The target was an alpha/beta hydrolase fold-3 domain-containing protein.

Target sequence: MEKDPDTIVEFDLFPFIRIYKSGRLERLLGTSVVPACTDPVTGVISKDVPINQTTGVSARLYLPPHIPSHAKLPILVYFHGGGFVIETAASPTYHNYLNSLVSNARILVVSVEYRRAPEHPLPAAYDDCWEVLAWTASGSCPDEWVSIYADLGRVYLGGDSAGGNVTHHMAVKAASQGIKIKGLILCHPWFGGSGSIGSEPEDPVKKENSLKFWRFVYPATTGLDDPFMNPMALEERMDSVYKCEKVLVAVAQKDGLRDRGKLYYDKLNEAVLSGKWDGRVEFYEAEGEDHVFYLHNSSCDKAGEMMQMVVSFID

Starting minibinder sequence: MTREERQKDLLLRMIDIVQADPDMPDEDKLADIADRLRDLETDDEVDQFADLISFLGYGQIIPIDRNRR

Predicted complex (target, then binder):
């Protein structure tokens, strides 16, 4: 009996995604979506805005209720996580988090719906995130919420995990294009490197698995020391971050990515202390917590502390 | 901890995830993931699964101490 090629797995990155002999792709995790809405708990309003009809790139915008007359708000361009493979701007995880953030911080958020690997390998997600950032910051953005309520003197970039990685690279590109970014918020950013640092295990199998995953999303990569994965591999890109006024780096103590986020903070802090950069950098470590804990356990004390720090950071 | 004990622990974590997290896969996908987890043959494969689940943030959804409220 001949097996249906739509049921035979050709390749997968278990448990994220699988590819069948038929060519069908199936994501196993991070596939739930919720519509843009008025959030009944917070009153925050969201809408989906198409940005590029050819690529399908869009954004979910979030606006707090009851904006005072003539008020302009800080604006945050947000890049969601999920390893460039899973989740969307419409995922319940990110929708719930951004309703809460917008409510607490009283800001406008532009959450990017970028193209994902493997259908669209990197650099597609970087290109899409840049397009939305440029669209947001153009000074002639056609979206009414942006044109009416955004203070383009206070543009922030932020993201978690893969989105923290994107945050760094969008700041680098913004500097090269003369777009002023007030601050960066890197939450548990996905950075790596070929050598182990800090408490990272000296384990060749773990390094091979990290490289396998990175190569899956970015086949053209030079490896774990590619500057897209390891920002320490190209110091010119770090110098571009010094065009920002301030940076917040958040990590979790039990997170396997913790030491790379700490290293990113340490490099910025060295630049401040040496006078190379006249901005500031802030650091938050959630003791006892793991990767992006605050997205799934938002009521715990550490998630509240992190939210307060993010809100204070966005002045 | 043996590989089989680690696989059982991860399976129990996956069940708790589905019960608590609206982002988690439907019941059919969870059953397929659970079957694949049971069929992993090496410590390295089980470690990779655990690392990827934690990397996605699902490691924090399952309480380590089941006696906590």
């Amino acid at each position: 009996m001949e097996k249906d090629p739509d049921t035979i797995v050709e390749f997968d990155l278990f448990p994220f995604i699988r590819i069948y002999k038929s060519g069908r792709l199936e994501r196993l995790l991070g596939t739930s979506v919720v519509p843009a809405c008025t959030d009944p708990v917070t009153g925050v309003i969201s809408k989906d805005v198409p940005i590029n009809q050819t690529t399908g790139v869009s954004a979910r915008l979030y606006l707090p209720p009851h904006i005072p007359s003539h008020a302009k708000l800080p604006i945050l361009v947000y890049f969601h996580g999920g390893g460039f493979v899973i989740e969307t701007a419409a995922s319940p995880t990110y929708h719930n988090y951004l309703n809460s953030l917008v409510s607490n911080a009283r800001i406008l958020v532009v959450s990017v719906e970028y193209r994902r690997a493997p259908e669209h390998p990197l650099p597609a997600a970087y290109d899409d995130c840049w397009e939305v950032l440029a669209w947001t910051a153009s000074g002639s953005c056609p979206d009414e919420w942006v044109s009416i309520y955004a203070d383009l003197g206070r543009v922030y970039l932020g993201g978690d995990s893969a989105g923290g990685n994107v945050t760094h690279h969008m700041a680098v590109k913004a500097a090269s294009q003369g777009i002023k970014i007030k601050g960066l918020i890197l939450c548990h950013p996905w950075f790596g490197g070929s050598g182990s640092i800090g408490s990272e295990p000296e384990d060749p199998v773990k390094k091979e698995n990290s490289l396998k995953f990175w190569r899956f999303v970015y086949p053209a990569t030079t490896g774990l020391d590619d500057p897209f994965m390891n920002p320490m591999a190209l110091e010119e890109r770090m110098d571009s971050v010094y065009k920002c006024e301030k940076v917040l780096v958040a990590v979790a103590q039990k997170d396997g990515l913790r030491d790379r986020g700490k290293l990113y903070y340490d490099k910025l802090n060295e630049a401040v202390l040496s006078g190379k950069w006249d901005g500031r950098v802030e650091f938050y470590e959630a003791e006892g917590e793991d990767h992006v804990f605050y997205l799934h356990n938002s009521s715990c004390d550490k998630a509240g502390e992190m939210m307060q720090m993010v809100v204070s950071f966005i002045d | 901890m043996t590989r089989e004990e680690r696989q059982k622990d991860l399976l129990l974590r996956m069940i708790d995830i589905v019960q608590a997290d609206p982002d988690m896969p439907d019941e059919d996908k969870l059953a397929d993931i659970a079957d694949r987890l049971r069929d992993l043959e090496t410590d390295d494969e089980v470690d990779q699964f655990a690392d990827l689940i934690s990397f996605l943030g699902y490691g924090q959804i399952i309480p380590i101490d089941r006696n906590r409220r």

Every structure and binding outcome described here was predicted by computation rather than measured.

## Mutant 1: G57->N

Binder G57, in a loop, grazed target H291, V292 and H296. Mutation to asparagine reduced predicted binding, and the starting sequence remained the working design. The mutant could not be placed reliably on the target, perhaps because this loop needed glycine's small size or backbone freedom.

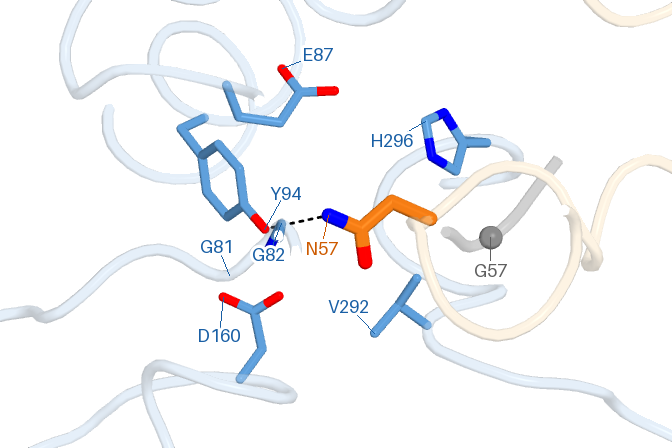
G57->N near target V292 and H296, with the old residue gray, the new one orange and target residues blue. Only one of the repeated predictions is pictured each time, with dashes for its possible hydrogen bonds; some don't hold up in repeat predictions, and the text doesn't count them.

## Mutant 2: I33->D

In the binder's second helix, I33 rested against target F14, P15 and L28. With aspartate there, predicted binding was reduced. No dependable complex emerged, plausibly because a charged group is costly to bury against nonpolar side chains.

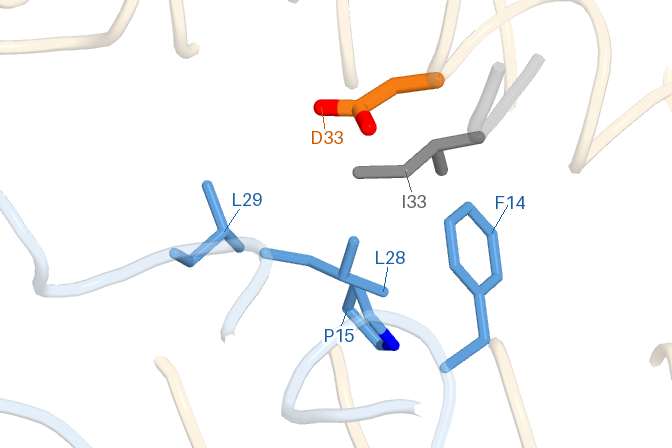
I33->D beside target F14, P15, L28 and L29.

## Mutant 3: K29->D

Binder K29, in the same helix, touched target L28 and hydrogen-bonded to the backbone of target R27. Reversing its charge left predicted binding essentially unchanged, so lysine stayed. The aspartate formed a salt bridge with target R18 but lay near the negative target E26, and these effects may have cancelled.

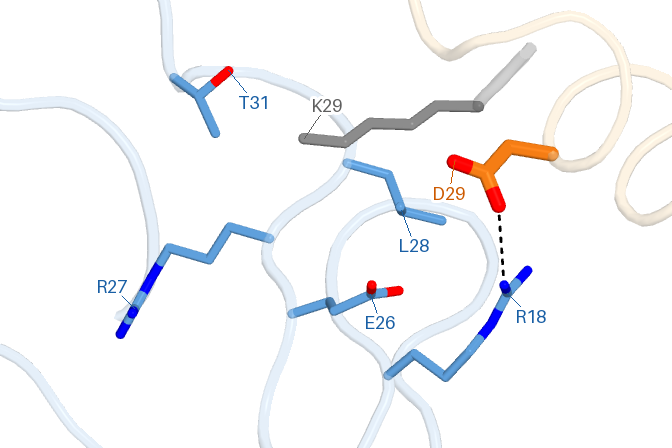
K29->D among target R18, E26, R27 and L28.

## Mutant 4: D23->I

The binder's loop residue D23 contacted target P92 and T93, hydrogen-bonding to the latter, but sat close to target E87. Isoleucine improved predicted binding and entered the working design. It lay against target S32, while binder M14 gained contact with target P15 and binder I53 with target F16. Relief of the repulsion from target E87 may have contributed, along with the new packing.

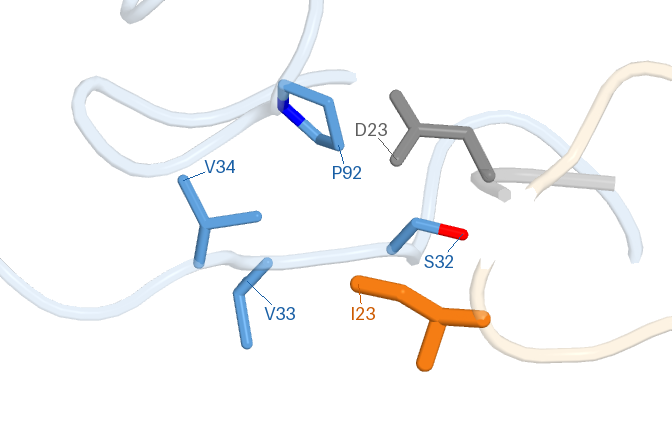
D23->I near target S32 and P92, with the old binder overlaid on the new pose.

## Mutant 5: E4->H

Binder E4, in the first helix, had no persistent partner on the target. Predicted binding was about unchanged with histidine, and glutamate was retained. Histidine found no partner either, which probably explains the indifference.

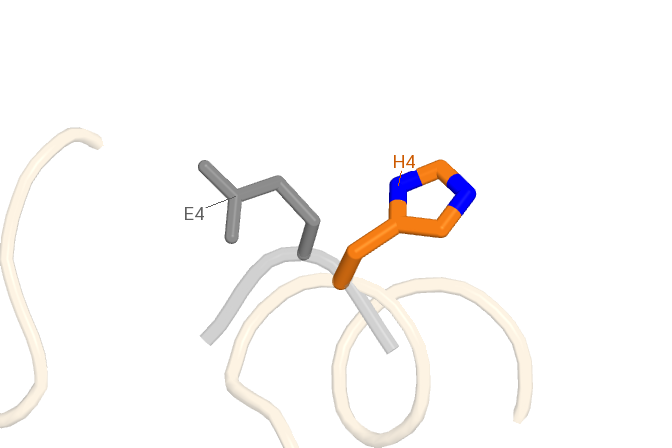
E4->H, with no target residue near enough to show.

## Mutant 6: L52->I

In the binder's third helix, L52 nestled against target L13, F16 and F213. Its isomer isoleucine reduced predicted binding and was discarded. Of those partners, only F16 remained. Isoleucine branches nearer the backbone, so it probably could not span this hydrophobic patch as leucine did.

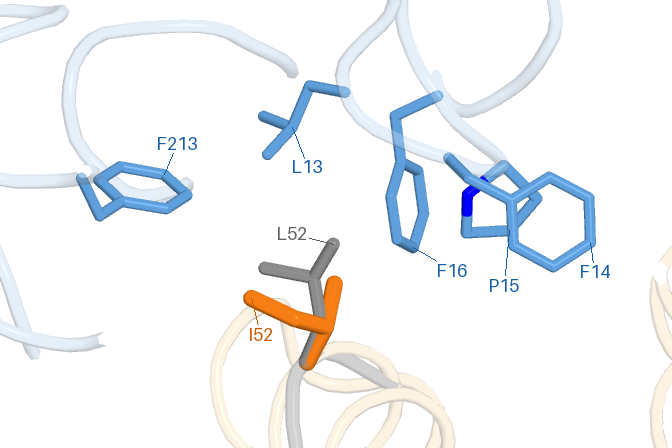
L52->I beside target L13, F16 and F213.

## Mutant 7: D47->Y

Binder D47, also in the third helix, only brushed target K206. Predicted binding was reduced by tyrosine, so aspartate stayed. The ring made no lasting contact, and binder I33 lost touch with target P15. A loose attraction to the lysine may have been forfeited, but the contacts offered no clear explanation.

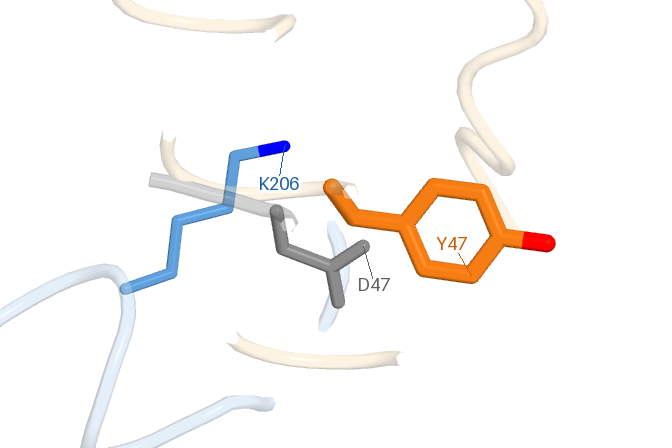
D47->Y near target K206.

## Mutant 8: I33->W

In the working design, binder I33 now touched target F14 and P15. Tryptophan reduced predicted binding and was not kept. It met target F14 and L29 but left P15, while binder L52 lost target L13 and binder I53 lost target F16. Together with the aspartate result, this suggested that the position suited a nonpolar residue of moderate size.

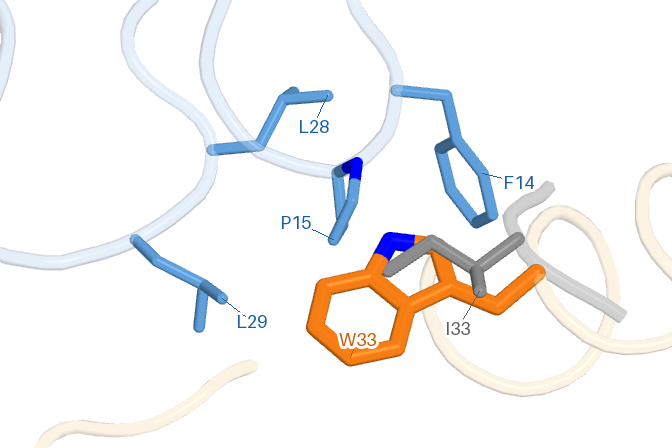
I33->W among target F14, P15, L28 and L29.

## Mutant 9: E41->M

Binder E41 lay in a loop without consistent target contact. Methionine greatly improved predicted binding, and this mutant became the working design. M41 had no regular partner either, but the binder shifted, bringing its L11 and L12 onto target F14. The benefit may have been indirect, as the local contacts did not explain it.

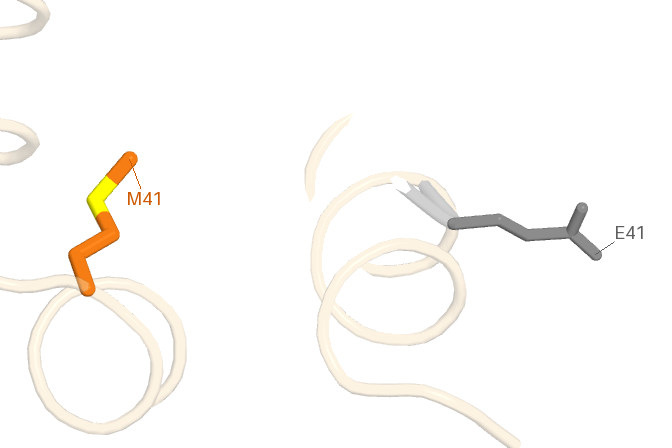
E41->M, with the old binder overlaid on the new pose and no target residue near enough to show.

## Mutant 10: F55->M

Binder F55, in the third helix, sat among target G83, W190, F213 and L257, with a backbone hydrogen bond to target H291. Methionine sharply reduced predicted binding and was rejected. Only the W190 and F213 contacts survived, suggesting that a slender, flexible chain could not fill this pocket as the ring had.

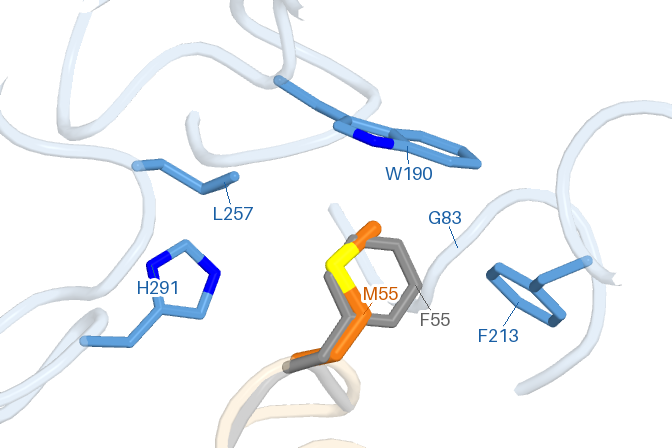
F55->M among target G83, W190, F213, L257 and H291.

## Mutant 11: L56->A

The neighboring binder residue, L56, leaned on target F16 and I86. Predicted binding improved with alanine, which was carried forward. A56 still touched target F16, and its backbone hydrogen-bonded to target H296. The binder shifted again, and its previously unengaged E4 reached target V9 and R18. Removing bulk probably allowed this different seating.

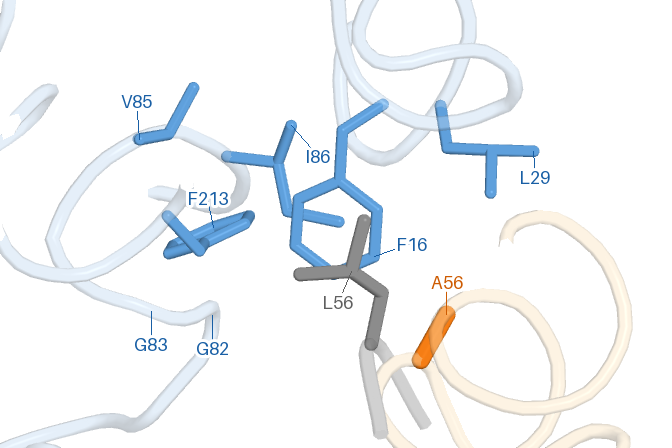
L56->A near target F16, I86 and F213.

## Mutant 12: F55->L

In the new working design, binder F55 was surrounded by target F16, G83, W190, F213, L257 and H291. Predicted binding was greatly reduced with leucine, so phenylalanine stayed. The binder moved, and leucine merely skimmed target F16 and H291. As with methionine, hydrophobicity alone seemed unable to replace a broad aromatic ring.

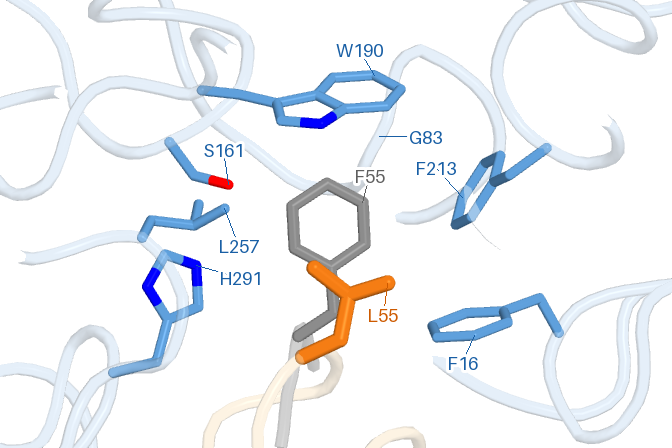
F55->L with target F16, W190, F213, L257 and H291.

## Mutant 13: I15->S

Binder I15, in the first helix, lay against target L29. Serine strongly reduced predicted binding and was dropped. In an altered pose it hydrogen-bonded to target D12 and R18, while binder E4 lost target V9 and R18. The new polar bonds apparently did not repay the loss of nonpolar packing and the earlier seating.

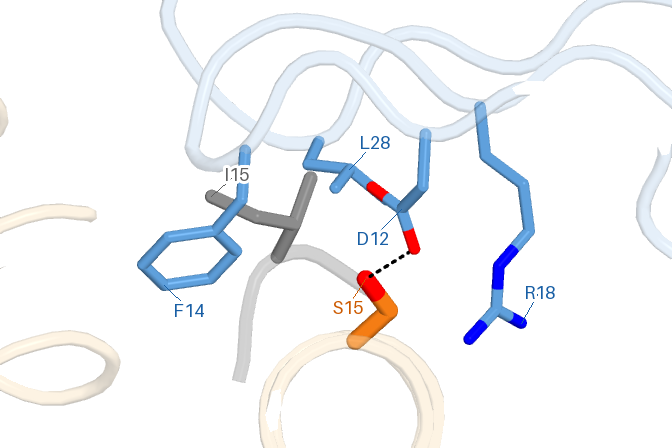
I15->S near target D12 and R18, with the old binder overlaid on the new pose.

## Mutant 14: Q48->G

From the third helix, binder Q48 touched target L13 and hydrogen-bonded to target K212 and the backbone of target D12 and F14. With glycine, predicted binding was much reduced, and glutamine was retained. These contacts vanished and the binder moved. Glycine probably removed a polar anchor and may also have loosened the helix.

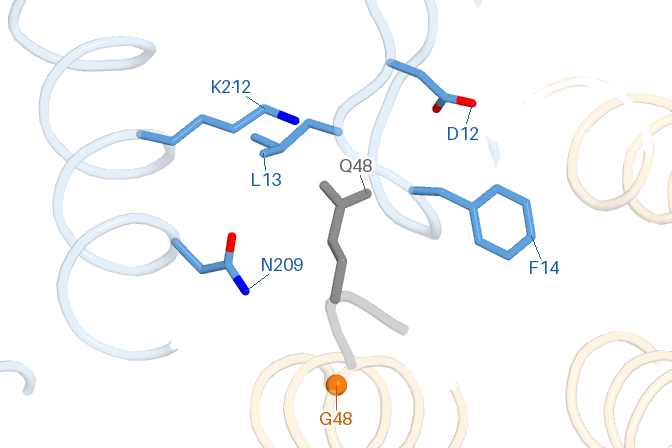
Q48->G beside target D12, L13, F14 and K212.

## Mutant 15: I23->S

After the earlier shifts, the binder's loop residue I23 rested on target S299. Serine greatly reduced predicted binding and was not adopted. It held no stable contact, and the pose changed. Isoleucine had now outperformed both aspartate and serine, suggesting that nonpolar bulk mattered here beyond the mere absence of charge.

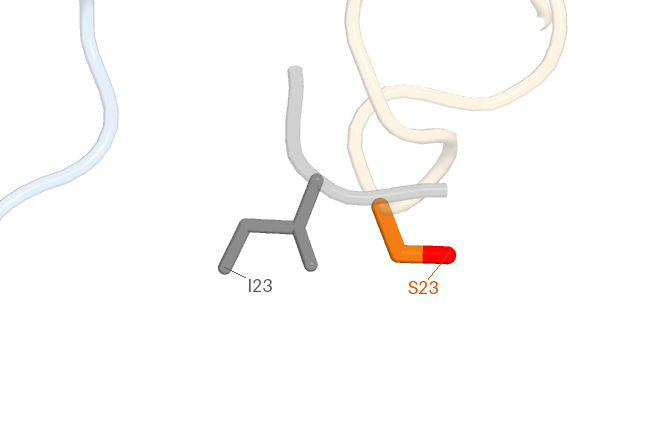
I23->S, with the old binder overlaid on the new pose and no target residue within drawing range.

## Mutant 16: F49->M

Binder F49, in the third helix, pressed against target F14 and P15. Predicted binding was sharply reduced by methionine, leaving the working design as it was. M49 kept only target F14, and the binder repositioned, losing its E4 contacts. The flat ring probably bridged the two target residues in a way methionine could not.

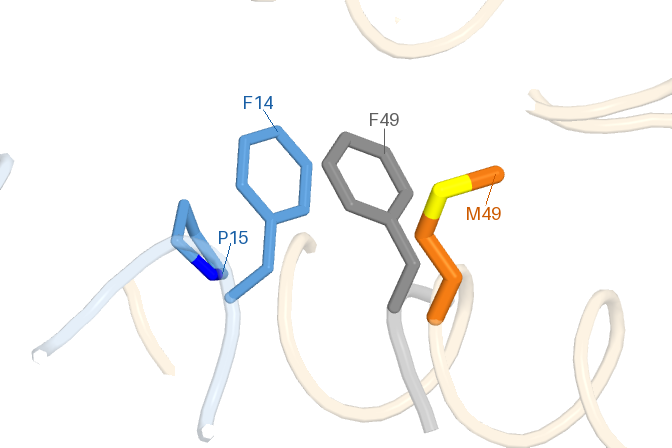
F49->M beside target F14 and P15.

## The final design and the target's preferences

The best design combined D23->I, E41->M and L56->A. Its predicted binding was greatly improved over the start, and its interface was modelled with confidence.

Final sequence: MTREERQKDLLLRMIDIVQADPIMPDEDKLADIADRLRDLMTDDEVDQFADLISFAGYGQIIPIDRNRR

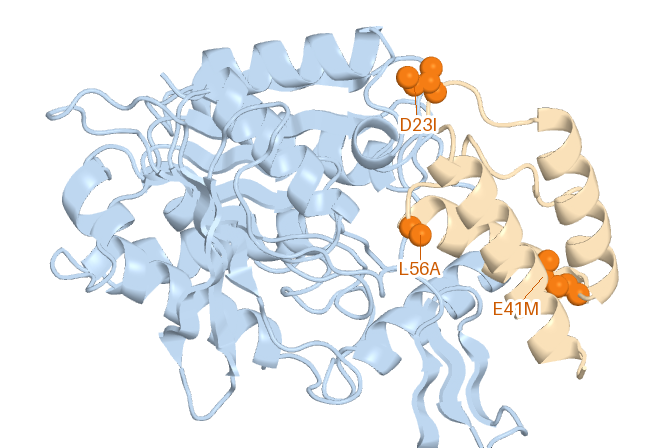
The final complex, with the target pale blue, the binder pale orange and the mutated side chains as orange spheres.

The predictions favored an interface carried by the binder's third helix. It used phenylalanine at 55 in the pocket lined by target W190, F213 and L257, phenylalanine at 49 over target F14 and P15, and leucine at 52 across target L13, F16 and F213. Glutamine at 48 supplied hydrogen bonds, and a small alanine was preferred to leucine at 56.

Elsewhere in the binder, the predictions favored nonpolar side chains: isoleucine at 15, 23 and 33, and methionine at 41, which touched target F14 in the final pose. They argued against replacing F49 or F55 with nonaromatic chains, moving the branch at 52, or trimming 15, 23 or 48 to serine or glycine. Aspartate or tryptophan at 33, tyrosine at 47 and asparagine in place of G57 were also disfavored in the designs where they were tried.